Student: What is the target?

Tutor: A lactoylglutathione lyase from Pseudomonadota, possibly just one domain of it. The site is a largely hydrophobic patch of strands, flanked by loops and a short helical stretch.

Student: Here is the target sequence: MSDMIFVNLPVANLERSKAFYSELGFENNPVFTDETAACMVLNDHFAVMLISHPRWAEFTKRPIPSKDSSEVMIAMPRENRAAVDALLDVAQKLGGTPDVNPTQDLGFMYNRSFTDIDGHIWEAFWMDMESFPGNEKTG

And here is the starting minibinder: SMNYTMEEMVKLIIDFLENGNPGVSEEVKQADLEFLREVLSQIENPTADREIRERKMPGLFFLIKDYVARMEQQ

A model of the two together, with the target as the first chain:
């Protein structure tokens, strides 16, 4: 079995969150989606399950934290600085919080952060991988 | 904003670990130095496949964030 990570996130409004994650570049998988949960796939190794609050409560008695409380930050690399900024624009347009943490702009690395509608923190970053060369052309 | 190359930043962090006050245990310091020295070696003498380089990205991203923040606190 190839390694895969599914991250379960509680959401207050499933349809708004599906739209938000679609604009971030995730694709809805209808096989694992219904009125209570949506599977949003980034690639073959990573997906997010958006889970309504009533269904979340069936899985755990632990309380859902307030929107301004965070235990995790989820980081995803982007291809360039403009692609990082595009995700921050989604947060601004669709009810997230852009720049929830300070931007780091170091030249070779560009890191911004945002929350989704429910306050889950994402980091979007670009790192100049051409500064980190390998033998890909020969191997 | 600053304008570093990856090589310049890795060298700055190695110097900070070796000669500064990074605020980490000796075990953490040596593990981070080993990782960063390998990254530097690959920048200077690239032999690794692209896939191997990409597997180092999460660790490198984290270490840069962490040590830049620590250096800024001094």
């Amino acid at each position: 079995m190839s390694d895969m990570i599914f991250v379960n996130l509680p959401v207050a409004n499933l349809e708004r969150s599906k739209a938000f994650y679609s604009e971030l570049g995730f694709e809805n998988n209808p096989v694992f989606t219904d009125e209570t949960a949506a599977c949003m796939v980034l690639n073959d190794h990573f997906a997010v399950m958006l889970i309504s609050h009533p269904r979340w409560a069936e899985f755990t008695k632990r309380p859902i934290p307030s929107k301004d409380s965070s235990e995790v930050m989820i980081a995803m690399p982007r291809e360039n600085r403009a692609a990082v900024d595009a995700l921050l624009d989604v947060a601004q347009k669709l009810g997230g919080t852009p720049d929830v943490n300070p931007t780091q702009d170091l030249g070779f690395m560009y890191n911004r952060s945002f929350t989704d509608i429910d306050g889950h923190i994402w980091e979007a970053f670009w790192m100049d991988m051409e500064s980190f060369p390998g033998n890909e052309k020969t191997g | 904003s600053m304008n570093y190359t990856m090589e310049e930043m890795v060298k700055l962090i190695i110097d900070f670990l070796e000669n500064g006050n990074p605020g980490v245990s000796e075990e953490v310091k040596q593990a981070d130095l080993e990782f960063l020295r390998e990254v530097l070696s690959q920048i200077e003498n690239p032999t690794a496949d692209r896939e191997i380089r990409e597997r180092k990205m999460p660790g490198l991203f984290f270490l840069i964030k962490d040590y830049v923040a620590r250096m800024e606190q001094q």

How do they meet?

Tutor: The binder's N-terminus follows the target loop around Leu106 and Phe108, its third helix covers the strands, and several of its side chains surround target Phe132. Residues numbered 75 or higher are always the target's, and the rest are the binder's. Every structure here, and every gain or loss, is a computational estimate rather than a measurement. Each mutant is compared with the template, the best design so far.

Student: Suppose someone swaps in Y4N, M6I and F61P. Is that an upgrade for binding?

Tutor: No, a large predicted downgrade, with no reliable docking. In the template, Tyr4 and Met6 lie against target Phe108, and Phe61 covers Met109, Phe125 and Met127. Two aromatic rings go, and proline probably disrupts the third helix, though the effects can't be separated.

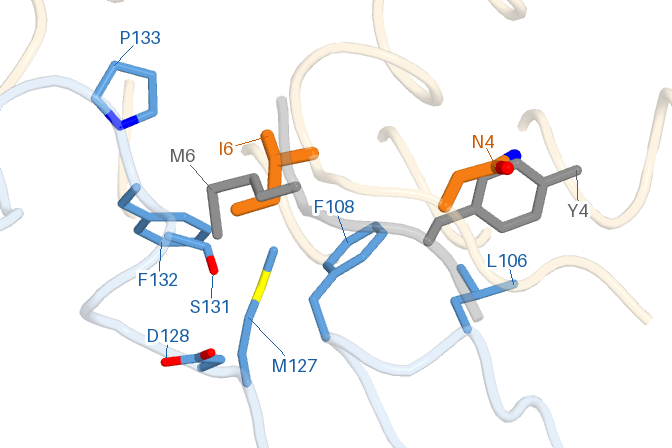
M6I and Y4N near target Leu106, Phe108 and Phe132, with old side chains gray, new ones orange and target residues blue. The close-ups each come from a single predicted structure, whose polar contacts are dashed; the text counts only contacts that most of the models share.

Student: Do M6I, A48I and K65Y weaken binding?

Tutor: Yes, severely in the prediction, which finds no settled position. The template's Met6 reaches target Phe108, Met127 and Phe132, Ala48 makes a backbone hydrogen bond with Asn135, and Lys65 forms a salt bridge with Glu123. Branched isoleucine may fit poorly at 6, and tyrosine lacks lysine's charge.

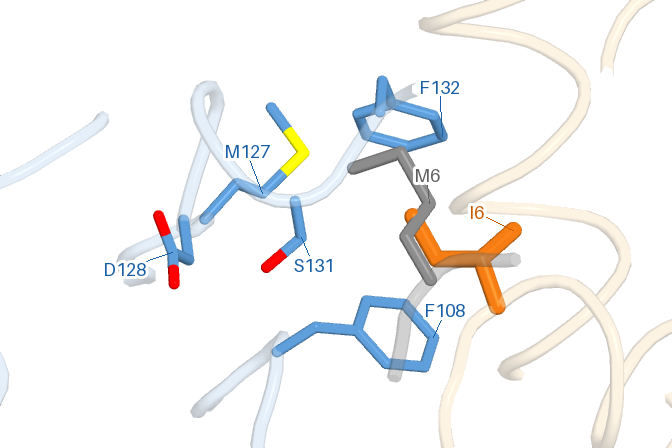
M6I beside target Phe108, Met127 and Phe132.

Student: Is the mutant with P46R, R50K and M57P predicted to improve on the template?

Tutor: No, it is a big step backward, with no dependable placement. Pro46 normally touches target Pro133, Arg50 grazes Glu136, and Met57 rests on Pro77, Phe125 and Met129. I suspect the new proline, which cannot donate a helix's backbone hydrogen bond.

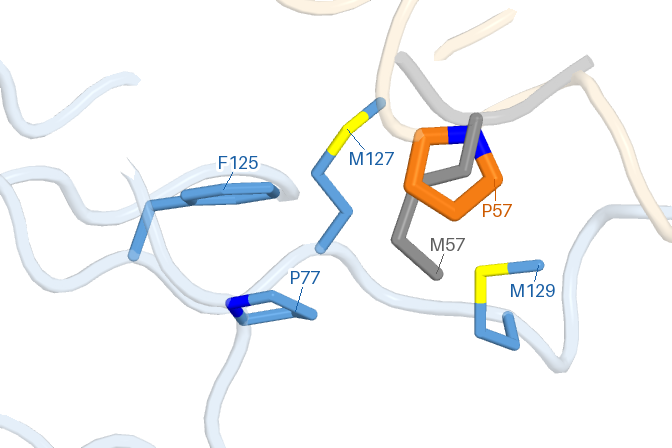
M57P beside target Pro77, Phe125 and Met129.

Student: Should I expect P46R, D49T and R50K to boost binding?

Tutor: Yes, a boost is predicted, and this becomes the template. Arg46 keeps the contact with target Pro133 and adds a backbone hydrogen bond with Asn135, plausibly because removing proline frees a backbone NH. Positions 49 and 50 stay peripheral. Ala48 gains contact with Phe132, while Arg53 loses its bond to Met129. This also points to M57P as the previous mutant's problem.

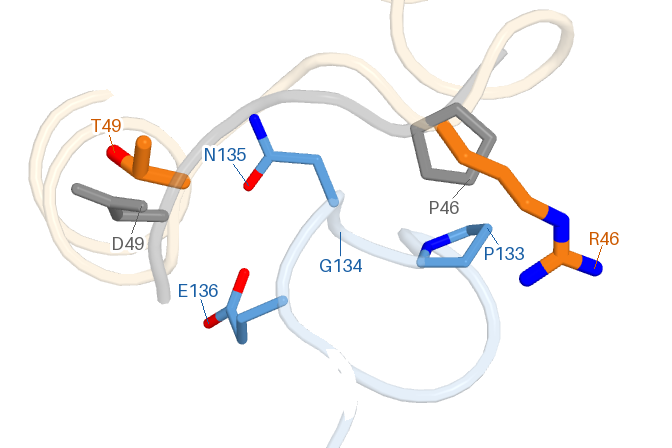
P46R and D49T along the target loop from Pro133 to Glu136.

Student: Suppose we try R46G and K65L. An upgrade?

Tutor: No, a steep predicted downgrade, with no convincing complex. Glycine may loosen the loop that meets target Pro133 and Asn135, and leucine cannot replace Lys65's salt bridge with Glu123.

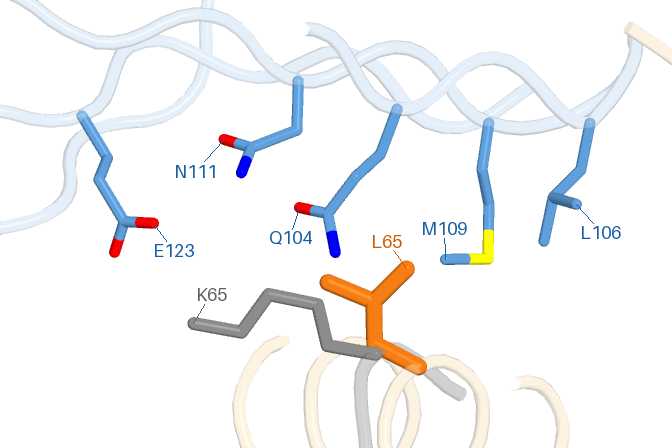
K65L near target Gln104, Asn111 and Glu123.

Student: Do A48G, F61M and K65R weaken binding?

Tutor: Yes, the prediction says they do. Arg65 keeps the salt bridge with target Glu123, but Gly48 lets go of Phe132 and Asn135, and Arg53 also loses Phe132. Met61 retains the hydrophobic contacts without reaching Asn111 or Glu123, so phenylalanine's broad ring may cover the strands better.

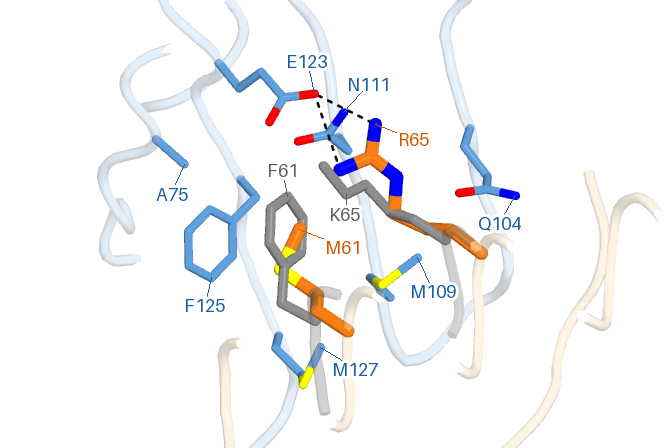
F61M and K65R over target Met109, Glu123 and Phe125.

Student: Is the mutant with S1L and A48I a predicted improvement?

Tutor: No, a step backward. Leu1 only brushes target Asp105, which Ser1 sat against, and Met2 loses its backbone bonds to Asp105 and Gly107. Ile48 still touches Phe132 but drops the bond to Asn135. The extra bulk seems to cost backbone pairing at both ends of the site.

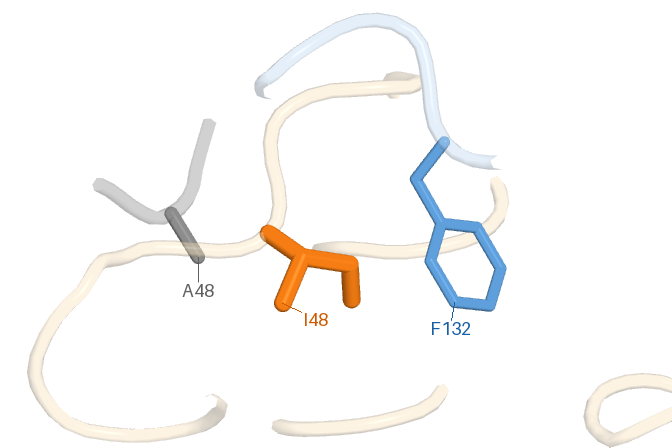
A48I beside target Phe132, with the old binder laid onto the new pose.

Student: Should I expect a boost from A48S, F61L and K65Q?

Tutor: No, expect a sharp decline, as the modelled binder finds no clear seat. Ala48's contact with target Phe132, Phe61's coverage of the strands and Lys65's pairing with Glu123 all change together. Less hydrophobic surface and a lost charge could each contribute.

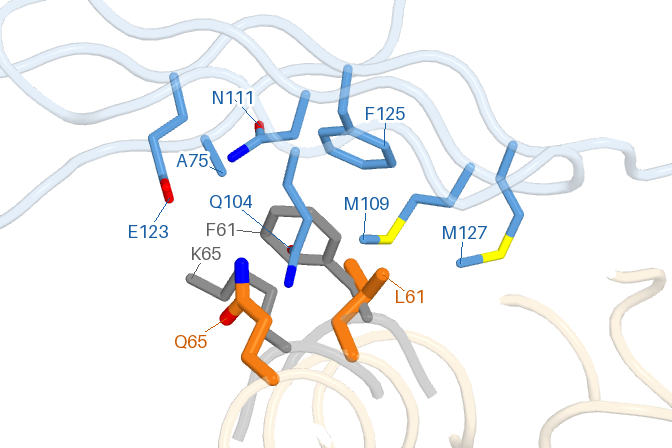
F61L and K65Q near target Met109, Glu123 and Phe125.

Student: Would swapping in K50R, I64Y and K65L be an upgrade?

Tutor: No, a major predicted downgrade, without a trustworthy pose. Lys50 hardly touches the target, but Ile64 nestles against Phe108 and Met109, where tyrosine may be too large. Leu65 again removes the charge facing Glu123.

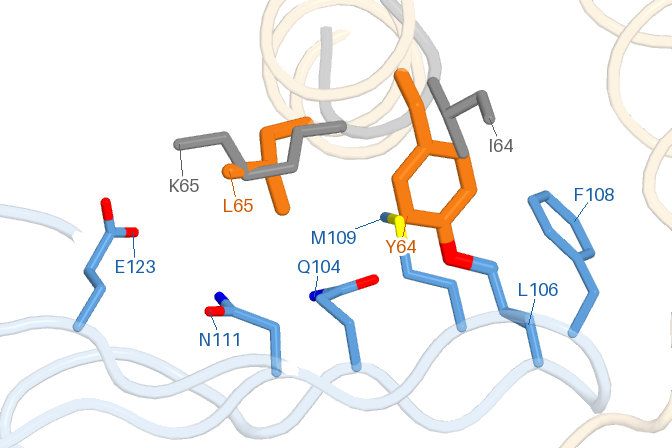
I64Y and K65L near target Phe108, Met109 and Glu123.

Student: Do N3H, K56I and I64L weaken binding?

Tutor: Yes, computed binding weakens. Ile56 and Leu64 keep their predecessors' partners, and His3 presses closer than asparagine to target Leu106 and Gly107. However, Met2 loses its backbone bonds and Ser1 leaves Asp105, so the new contact may come at the N-terminus's expense.

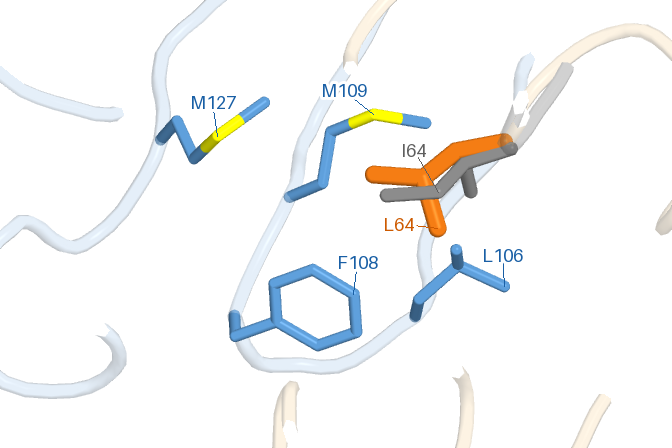
I64L beside target Phe108 and Met109.

Student: Are I43T, R46M and K56P predicted to improve on the template?

Tutor: No, they are a long step backward, and the docking becomes uncertain. Ile43 and Lys56 normally flank target Phe132, with Arg46 against Pro133. Threonine offers the ring less hydrophobic surface, and proline probably distorts the third helix.

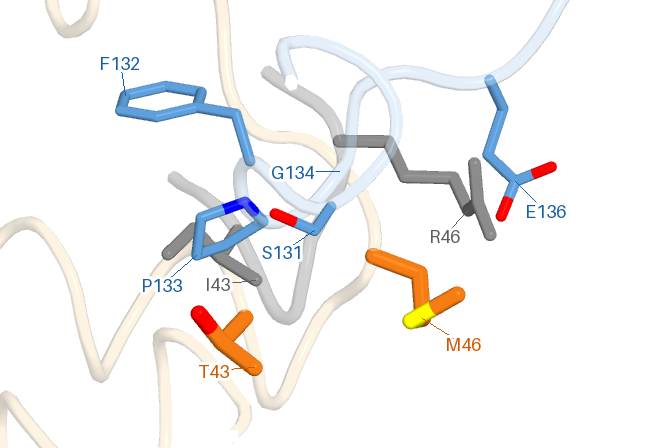
I43T and R46M near target Phe132 and Pro133.

Student: Should I expect L60T and I64L to boost binding?

Tutor: No, expect a large decline, with no credible modelled arrangement. Leu60 lies on target Met127 and Phe132, and Ile64 on Phe108 and Met109. Since an earlier mutant with I64L still docks, the likelier cause is small, polar threonine in a hydrophobic spot.

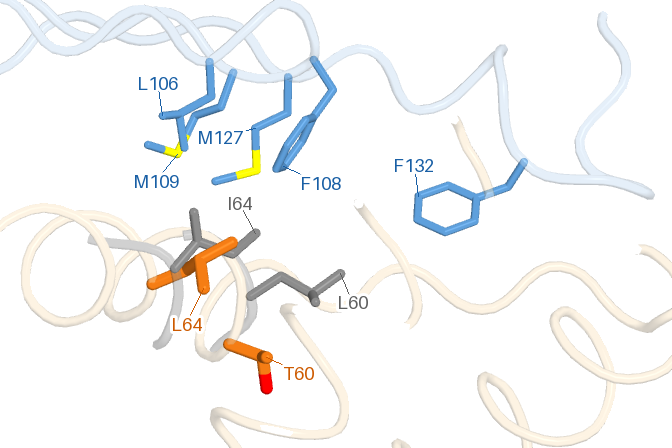
I64L and L60T against target Phe108, Met109, Met127 and Phe132.

Student: Suppose A48R and M57L go in. Is that an upgrade?

Tutor: No, a predicted downgrade. Leu57 keeps target Pro77 and Phe125 and adds Met127. But Arg48 has no lasting contact where alanine held Phe132 and Asn135, and Val39, Gln42 and Arg53 lose interactions with Phe132. The enclosure around that ring appears to loosen.

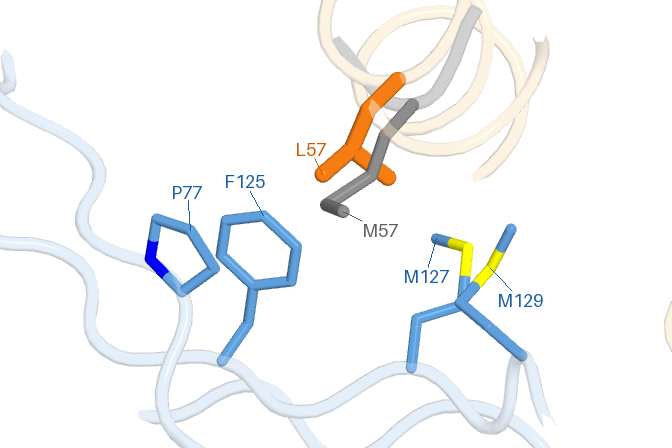
M57L among target Pro77, Phe125 and Met127.

Student: Do R46G and M57E weaken binding?

Tutor: Yes, by the prediction they do. Gly46 loses the backbone bond to target Asn135 and only skims Pro133. Glu57 leaves Pro77 and puts a charge against hydrophobic Phe125 and Met127, which is probably costly. Arg53 gains a salt bridge with Glu130, but Val39 and Gln42 slip off Phe132.

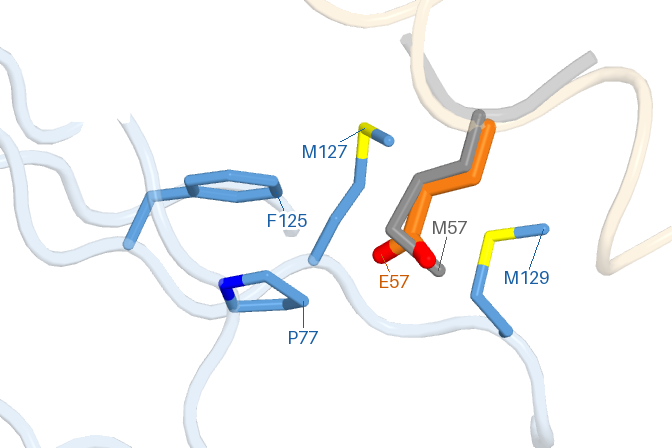
M57E near target Phe125 and Met127.

Student: Is the mutant with M2K, K56Q and V68I predicted to be better?

Tutor: No, it is a step backward. Lys2 lacks Met2's backbone bonds to target Asp105 and Gly107, Gln56 retreats from Phe132, and Ile68 scarcely meets Leu106, where valine made contact. Lysine near aspartate sounds attractive, yet no salt bridge appears.

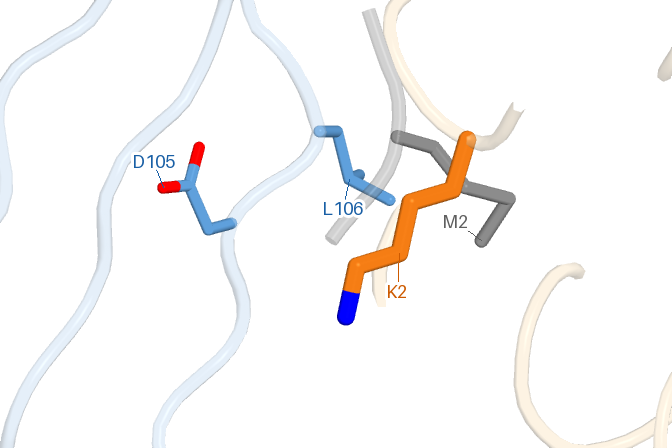
M2K beside target Asp105 and Leu106.

Student: Should I expect a boost from I43F, R46Y and K65E?

Tutor: No, expect a decline in modelled binding. Phe43 adds target Pro133 to its Phe132 contact, but Tyr46 loses Pro133 and Asn135. Glu65 hydrogen-bonds with Gln104 and Asn111, yet faces Glu123 with a like charge, probably turning attraction into repulsion. The binder still docks, so that salt bridge is not indispensable.

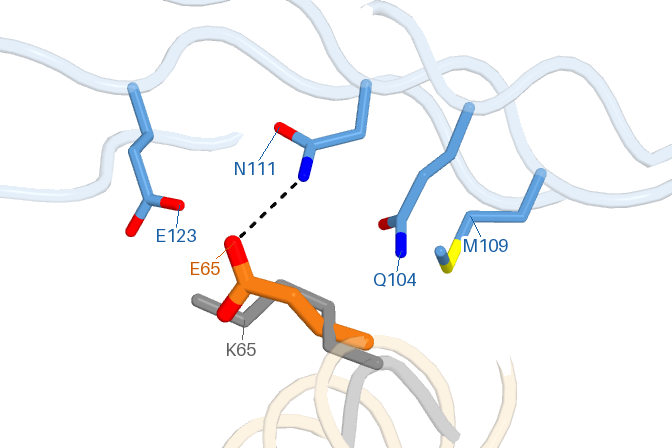
K65E near target Gln104, Asn111 and Glu123.

Student: What if someone swaps in K50E, R53I and K65M? An upgrade?

Tutor: No, a heavy predicted downgrade, with no well-defined binding mode. The template's Arg53 lies along target Phe132 and Pro133, bonds to Phe132's backbone and pairs with Glu136. Isoleucine can make neither polar interaction. Glu50 may also repel Glu136, and Met65 offers Glu123 no charge.

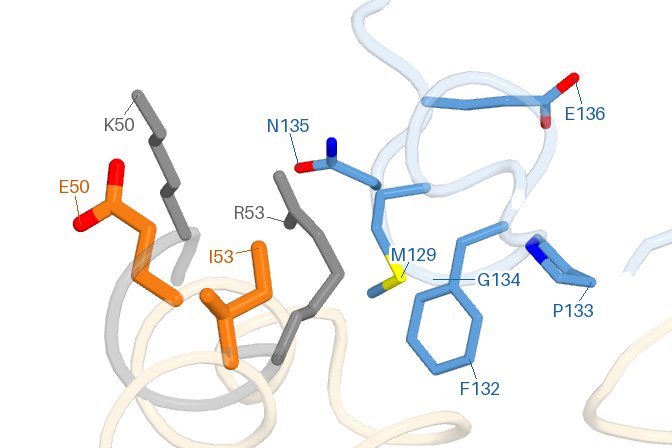
R53I and K50E near target Phe132, Pro133 and Glu136.

Student: Do Q42E, R55E and M57V weaken binding?

Tutor: No, they strengthen predicted binding, and this is the new template. Val57 keeps target Phe125 and trades Pro77 for Met129, so a compact hydrophobic residue seems to suit. Glu42 still touches Phe132, and position 55 stays off the interface. Met6 gains a backbone bond to Ser131, while Phe61 loses Met127. No single replacement can take the credit.

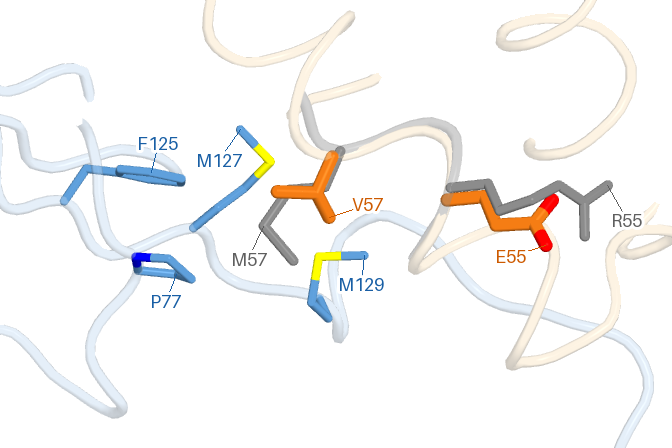
M57V beside target Phe125, Met127 and Met129.

Student: Is the mutant with I52E and A69R a predicted improvement on that template?

Tutor: Yes, an improvement, and both replacements stay. Position 52 has no stable target contact before or after, and Arg69, like alanine, only grazes target Gln104. Val57 gains Met127, but the contacts don't really explain the result. Polar residues may simply suit these outlying positions.

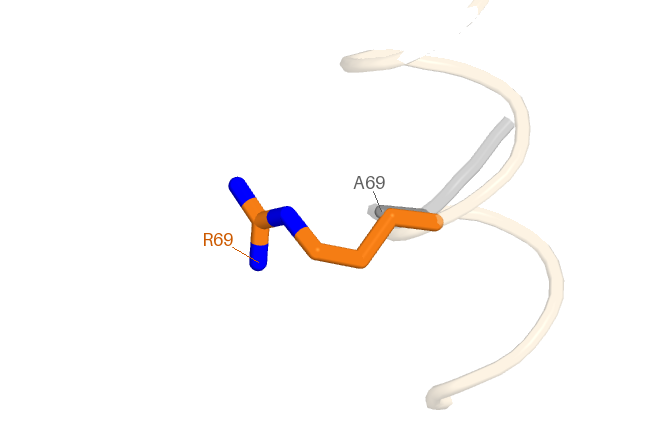
A69R, with no target residue close enough to be drawn.

Student: Which design is best overall?

Tutor: That last mutant, carrying Q42E, P46R, D49T, R50K, I52E, R55E, M57V and A69R. It is predicted to be far better than the start, with a confidently modelled interface.

Its sequence is: SMNYTMEEMVKLIIDFLENGNPGVSEEVKQADLEFLREVLSEIENRTATKEEREEKVPGLFFLIKDYVRRMEQQ

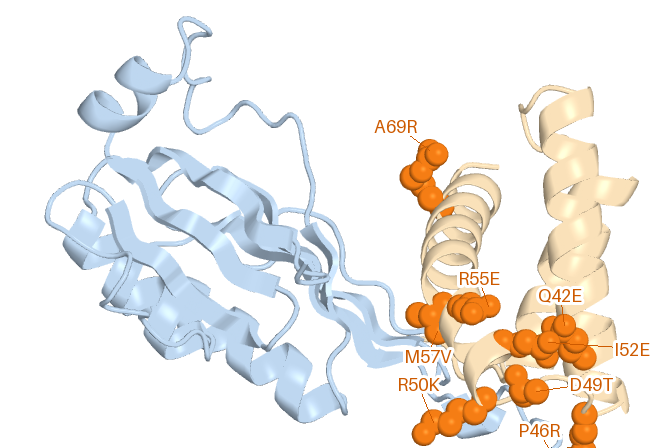
The final complex, with the target pale blue, the binder pale orange and the side chains that differ from the start as orange spheres.

Student: So what does this target want from a binder?

Tutor: The predictions favor a hydrophobic center, with the caveat that every replacement is tested alongside others. Binder Met6, Met9, Leu60 and Ile64 meet the patch around target Leu106, Phe108, Met109 and Met127. Aromatic Phe61 and compact Val57 cover Phe125 and its neighbors. Val39, Ile43 and the nonpolar stems of Glu42, Arg53 and Lys56 enclose target Phe132.

At the edges, they favor backbone pairing: binder Met2 and Tyr4 with the loop from Asp105 to Phe108, and Arg46 and small Ala48 with Asn135. Positive side chains at 53 and 65 complement target Glu136 and Glu123, while outlying 52, 55 and 69 accept charged residues.

They disfavor proline in the third helix, glycine at 46 or 48, bulk at 48, polar residues at 57 or 60, loss of the ring at 61 or the positive charges at 53 and 65, and changes that unpair the N-terminal backbone.